Q: What is the target, and where does the binder sit?

A: It is a DUF4124 domain-containing protein from Moraxella, possibly just one domain of it. The starting design, an 85-residue minibinder, lays its first two helices along a largely hydrophobic target helix. Structures and binding outcomes alike are computed from models rather than measured.

Q: The target sequence is: MQHTSDNTNLNANLNTKQIANKLLVAILCVVSFGAGYYAHQSRQINACEAKGQVAHIEGSVVECVDK

The starting binder is: DEDDELIVANAKAAIGIIAHVVEDVLRQKRRQPGPQGEEQAKAIAGFARLILSLIEYIVDRFGPERARREVREKIEPVRRLISEL

Computed backbone of the complex, before any changes:
């Protein structure tokens, strides 16, 4: 059995770069979700202000109210 | 080499999304100044700084030198944009 030594060194180097890519993909997912949430909330706030009203945020819901 | 390409592509994609959000927040803040915009800009600035630091750290620790340089060159202008928030 002559397979144990070579695989250990190659796997360590490959796993390091694969781990980095996995982490970056996870970060990309988090950033994409956050960007979507921001765009949704910003669009609702802008719509209220375009009408001359004030955006009122209750939890996750944005309501337009006078003054 | 292929792993290097993936590291750079994934980092650039994340940085690009952050840059787009920061640019949009800056534009909104300048067009419609107010306390709601200030609070939103502050939250996004903190989030963006945190995520950019994580990307830079991961690339610095786990990526090749070429990826480190490319990612830092992409991050620098975005950090400047965040400082304007």
């Amino acid at each position: 059995m002559q397979h144990t030594s070579d695989n250990t060194n190659l796997n360590a180097n490959l796993n390091t770069k694969q781990i980095a890519n996995k982490l970056l993909v996870a970060i990309l997912c988090v950033v994409s979700f956050g960007a979507g949430y921001y765009a949704h909330q910003s669009r609702q706030i802008n719509a209220c202000e375009a009408k001359g009203q004030v955006a009122h945020i209750e939890g996750s819901v944005v309501e337009c109210v006078d003054k | 080499d292929e792993d290097d390409e993936l590291i750079v592509a994934n980092a650039k994609a994340a940085i690009g999304i952050i840059a787009h959000v920061v640019e949009d927040v800056l534009r909104q803040k300048r067009r419609q100044p107010g306390p709601q915009g200030e609070e939103q800009a502050k939250a996004i600035a903190g989030f963006a700084r945190l995520i950019l630091s994580l990307i830079e750290y991961i690339v610095d620790r786990f990526g090749p030198e070429r990826a480190r340089r490319e990612v830092r060159e992409k991050i620098e202008p975005v950090r400047r944009l965040i400082s304007e928030l």

What happens with the binder mutation Gly37 to Arg, in helix 2, where glycine has no steady target contact?

A: The variant is expected to be a stronger binder and becomes the best design so far. Arg37 hydrogen-bonds to the target's Ser42 and Asn46 and rests against its Ile45. Arginine probably suits this mixed patch because it has a hydrocarbon stem and a tip that donates hydrogen bonds.

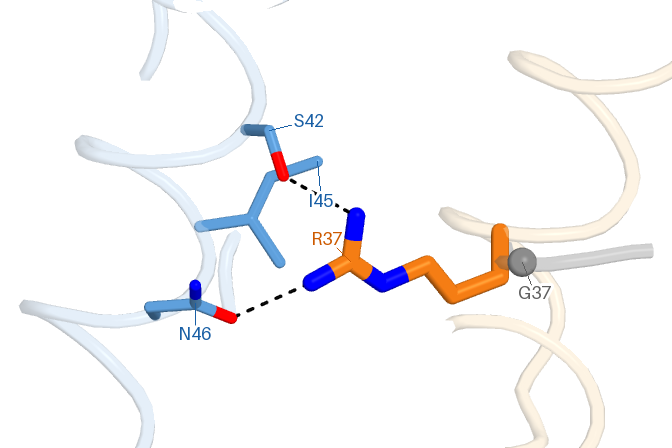
Binder Gly37 to Arg near target Ser42, Ile45 and Asn46, with the old residue gray, the new one orange and the target's residues blue. Only one of the repeated predictions is pictured each time, with dashes for its possible hydrogen bonds; some don't hold up in repeat predictions, and the text doesn't count them.

Q: What about Asp3 to Ser together with Ile51 to Met? Asp3, in helix 1, touches target Lys17 and has a backbone hydrogen bond with target Asn21. Ile51, in helix 2, touches target Val31.

A: The predicted effect is positive, and both mutations are carried forward. Ser3 still touches Lys17 but lacks the bond to Asn21, while Met51 stays against Val31. These contacts don't explain the gain, and neither mutation can take the credit alone.

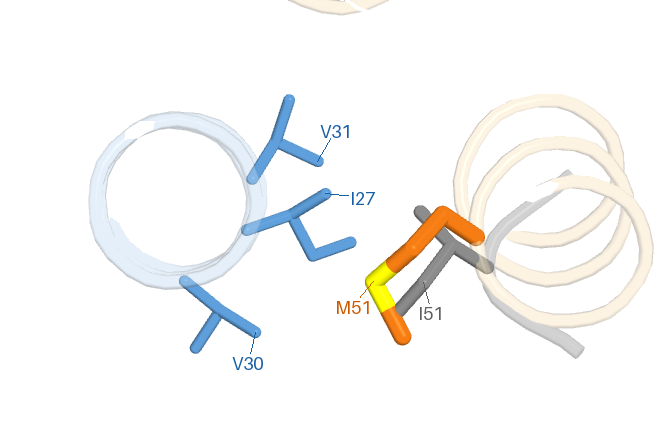
Binder Ile51 to Met near target Ile27, Val30 and Val31.

Q: And Val21 to Leu with Arg37 to Lys? Val21, in helix 1, lies against target Ala35 and Tyr38, while Arg37 engages target Ser42, Ile45 and Asn46.

A: This is a poorer predicted binder than the best design so far, so it is dropped. Leu21 keeps valine's partners, but Lys37 only grazes arginine's, and binder Asp24 loses a hydrogen bond to Tyr38. Lysine's smaller tip may not bridge the polar patch, though the leucine could also contribute.

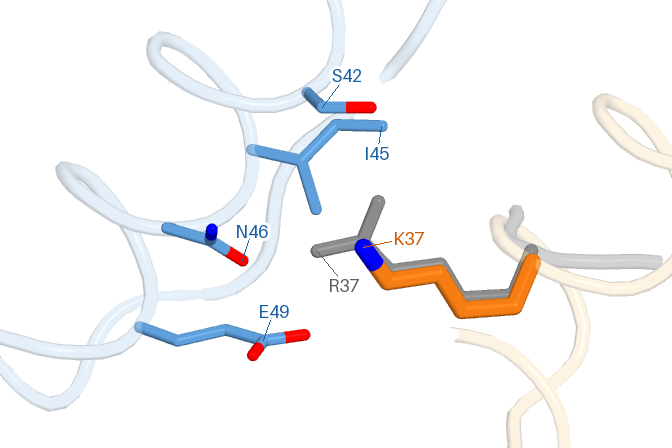
Binder Arg37 to Lys near target Ser42, Ile45, Asn46 and Glu49.

Q: Suppose Val21, beside target Ala35 and Tyr38, changes to Glu instead?

A: The predicted effect is negative, and valine stays. Glu21 touches the same residues, but binder Arg37 loses its bond to target Ser42. A charge is probably costly in this nonpolar spot. Since the leucine variant also fares worse, the extra length may matter too.

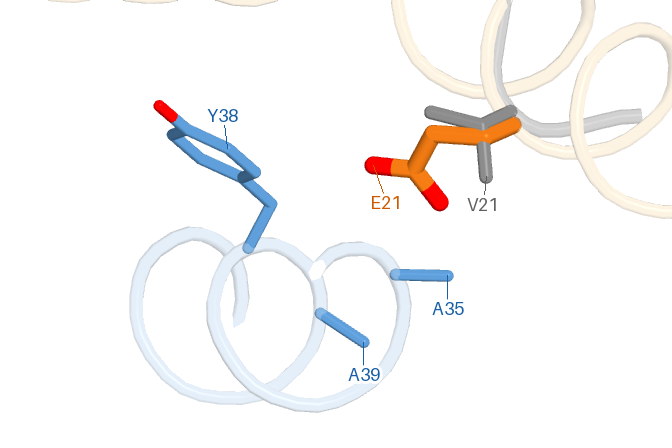
Binder Val21 to Glu near target Ala35, Tyr38 and Ala39.

Q: What does Ala13 to Leu do? This helix 1 alanine touches target Leu28.

A: Predicted binding is about the same, so alanine is kept. Leu13 also meets Leu28, and the extra bulk apparently adds little.

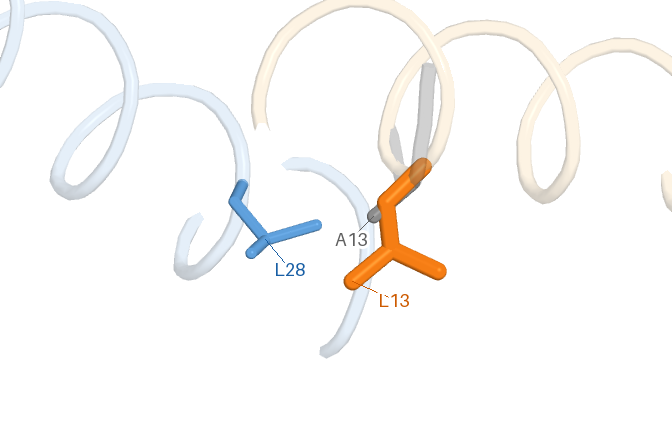
Binder Ala13 to Leu near target Leu28.

Q: How about Asp4 to Trp, in helix 1, where the aspartate forms a salt bridge with target Lys17?

A: The variant is expected to be a weaker binder and is set aside. Trp4 lies against the target's Lys17 and Ala20, but the salt bridge is gone, and binder Ser3 loses touch with Lys17. The ring's packing probably cannot repay the lost charge pairing.

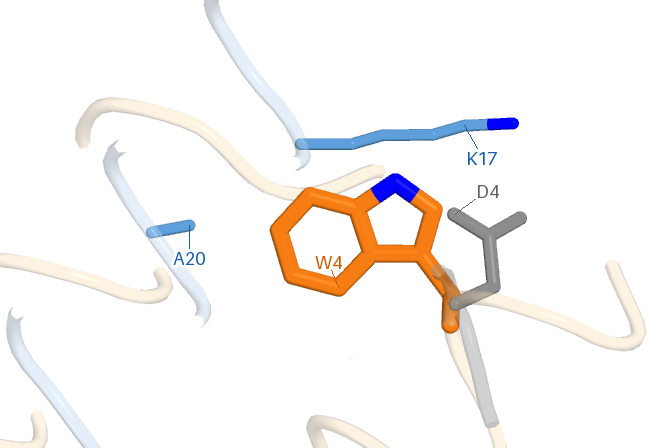
Binder Asp4 to Trp near target Lys17 and Ala20.

Q: What of Gln36 to Ala, in helix 2? The glutamine only brushes Val54, Ala55 and Ile57 in the target's strands.

A: This is a far better predicted binder and becomes the best design so far. Ala36 nestles against target Ile45, Ala55 and Ile57. Binder Pro35 now meets target Val54 and His56, and binder Glu39 reaches Ile57. Removing a long polar side chain likely lets the start of helix 2 settle onto this mostly hydrophobic surface.

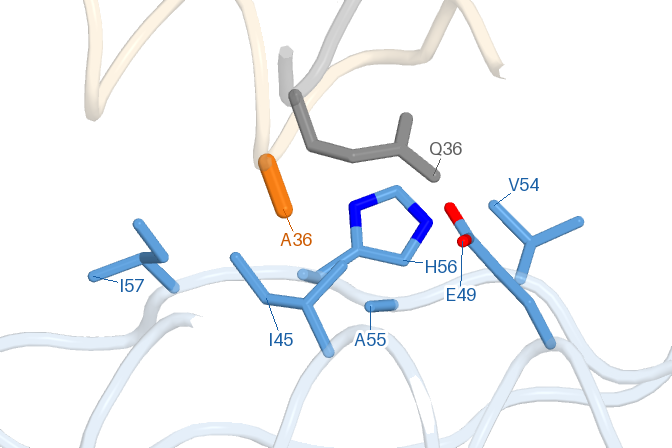
Binder Gln36 to Ala near target Ile45, Glu49, Val54, Ala55, His56 and Ile57.

Q: What if Met51, which touches target Val31, goes back to Ile?

A: The predicted effect is neutral, and methionine stays. Ile51 touches Val31 too, so either hydrophobic side chain seems to serve.

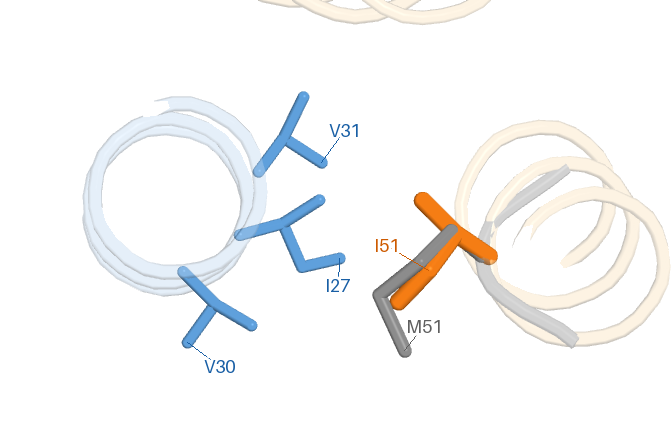
Binder Met51 to Ile near target Ile27, Val30 and Val31.

Q: And Glu84 to Leu, in helix 3, where the glutamate has no lasting target contact?

A: Predicted binding hardly changes, and the mutation is not kept. Leu84 makes no steady contact either, presumably because it sits away from the interface.

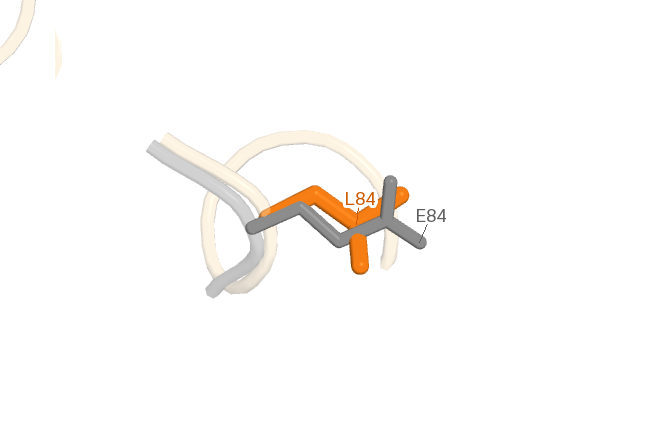
Binder Glu84 to Leu, with no target residue close enough to be drawn.

Q: What comes of Ala14 to Gly with Ile44 to Val? Ala14, in helix 1, touches target Leu28, and Ile44, in helix 2, touches target Tyr38.

A: The variant is expected to bind about as well, and neither mutation is adopted. Gly14 only skims target Leu28 and Val31. Val44 still meets Tyr38, although binder Val21 and Asp24 lose it. Gains elsewhere, including binder Asn10 against target Leu24 and Leu28, may offset those losses.

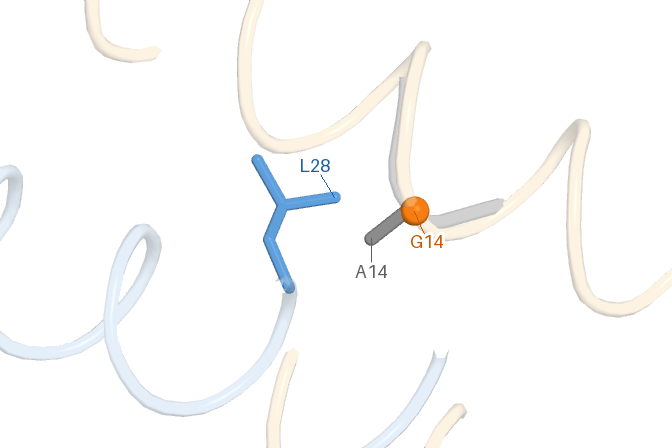
Binder Ala14 to Gly near target Leu28.

Q: What if Ser3, which touches target Lys17, returns to Asp?

A: There is no real predicted change, so serine remains. Asp3 keeps that contact and regains the backbone bond with target Asn21, while binder Asp1 forms a salt bridge with Lys17. Undoing either half of the earlier paired change thus makes little difference in this design, leaving that gain unexplained.

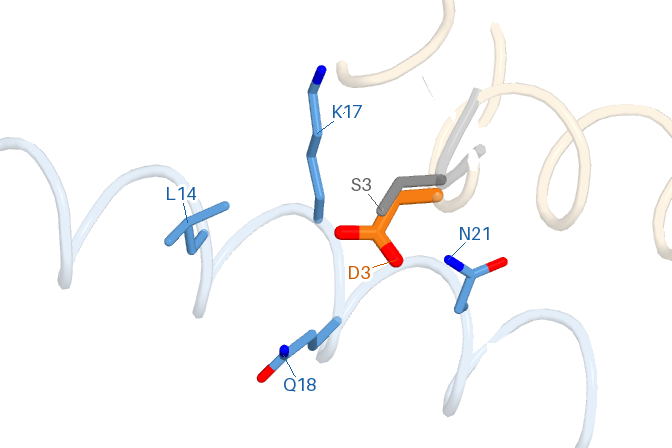
Binder Ser3 to Asp near target Leu14, Lys17, Gln18 and Asn21.

Q: How does Gln32 to Ser fare? The glutamine sits in the loop between helices 1 and 2, against target Glu49.

A: It is an equally good predicted binder, and glutamine is kept. Ser32 hydrogen-bonds to Glu49, and binder Arg37 gains a salt bridge with it. Competition from water may limit what these polar contacts are worth.

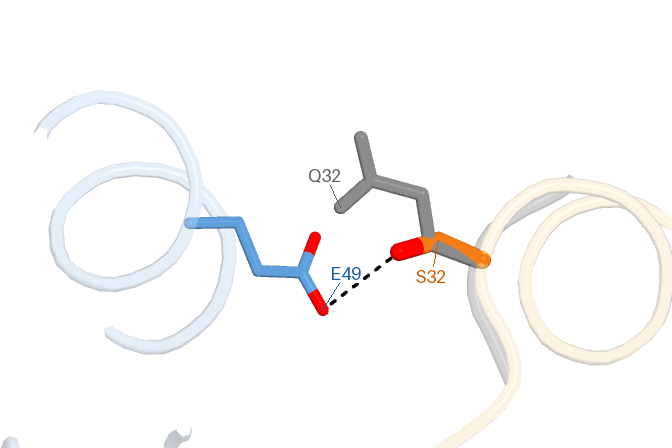
Binder Gln32 to Ser near target Glu49.

Q: And Ile7 to Met with Gln32 to Arg? Ile7, in helix 1, touches target Leu24, and Gln32 touches target Glu49.

A: The predicted effect is neutral, so neither is carried forward. Met7 keeps Leu24 and adds a backbone bond with target Asn21, while Arg32 hydrogen-bonds to target Asn46. Binder Arg37 pairs with Glu49 but lets go of target Ser42, which binder Gln40 takes up. The rearrangements may roughly cancel.

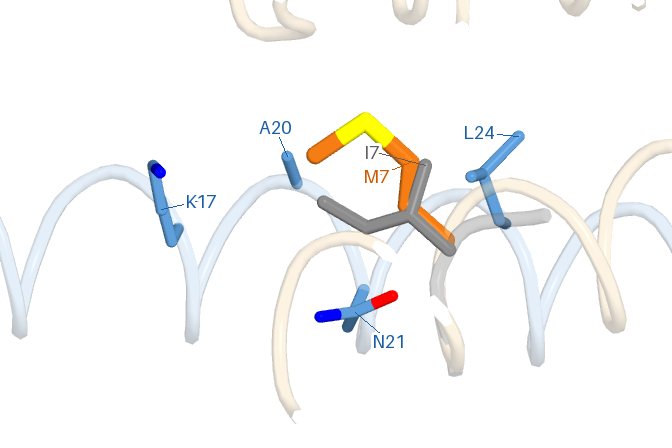
Binder Ile7 to Met near target Lys17, Ala20, Asn21 and Leu24.

Q: What about Gln32 to Asn, shortening the side chain that meets target Glu49?

A: Expected binding is much the same, and glutamine stays. Asn32 scarcely reaches Glu49, which forms a salt bridge with binder Arg37. The loop's own contact seems dispensable.

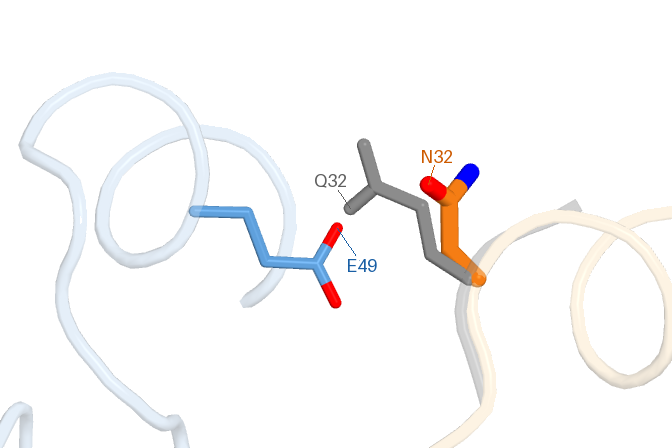
Binder Gln32 to Asn near target Glu49.

Q: And Gln32 to Lys, at that same contact with target Glu49?

A: The predicted effect is negligible, so it is not adopted. Despite its opposite charge, Lys32 makes little contact with Glu49. Binder Arg37 again pairs with Glu49 and yields target Ser42 to binder Gln40. This loop position appears to tolerate varied polar side chains.

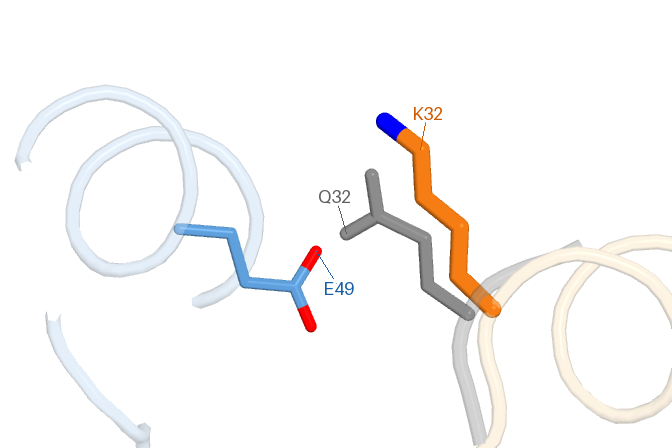
Binder Gln32 to Lys near target Glu49.

Q: What happens with Arg37 to Met? The arginine hydrogen-bonds to target Ser42 and Asn46 and leans on target Ile45.

A: The variant is expected to be a far weaker binder, and arginine stays. Met37 loses those bonds and only grazes Ile45, although binder Gln40 picks up Ser42. Taken with the glycine and lysine variants, this suggests the site needs arginine's guanidinium group, and that length or charge alone is not enough.

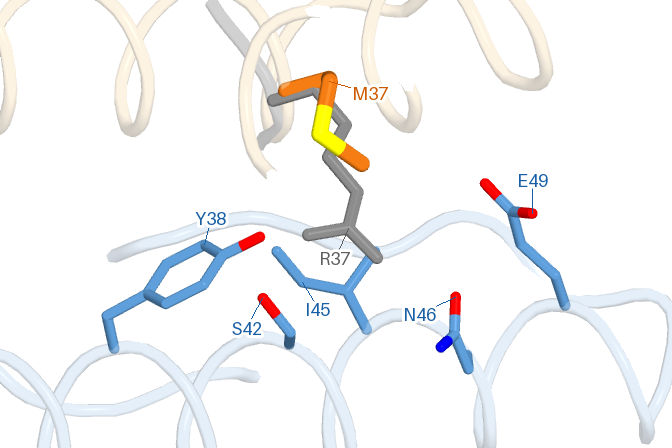
Binder Arg37 to Met near target Tyr38, Ser42, Ile45, Asn46 and Glu49.

Q: Which design is best overall?

A: The one carrying Asp3 to Ser, Gln36 to Ala, Gly37 to Arg and Ile51 to Met. It is a far better predicted binder than the start, and its interface is modelled with confidence. Its sequence is: DESDELIVANAKAAIGIIAHVVEDVLRQKRRQPGPAREEQAKAIAGFARLMLSLIEYIVDRFGPERARREVREKIEPVRRLISEL

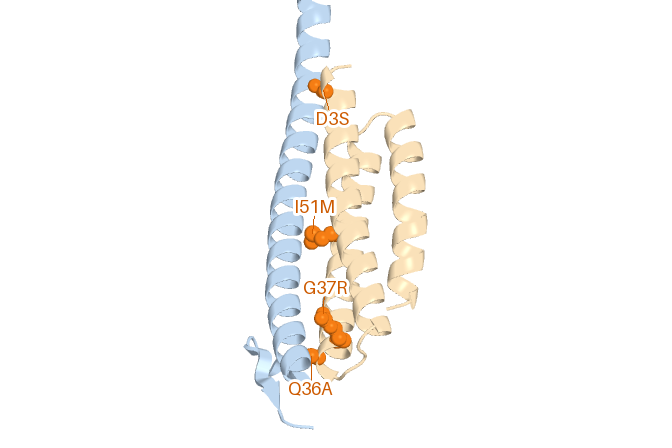
The whole final complex, with the target pale blue, the binder pale orange and side chains that differ from the start as orange spheres.

Q: So what does this target want from a binder?

A: The predictions favor arginine at binder position 37, facing target Ser42, Ile45 and Asn46, and a small nonpolar alanine at 36, against the target's strands. They also favor an acidic residue at 4, paired with target Lys17, and a compact hydrophobic one at 21, beside target Ala35 and Tyr38.

Along the target helix, the modelled interface rests on nonpolar binder residues: Ile7, Ile55 and Ile58 at target Leu24, and Ile17, Ile18, Phe47 and Met51 at target Val31. Most of these are never varied, so their individual worth is unknown. Binder positions 3, 13, 32, 51 and 84 tolerate the substitutions tried.

The predictions argue against replacing the binder's Arg37, restoring the long polar glutamine at 36, putting glutamate at 21, or trading the salt bridge at 4 for aromatic bulk.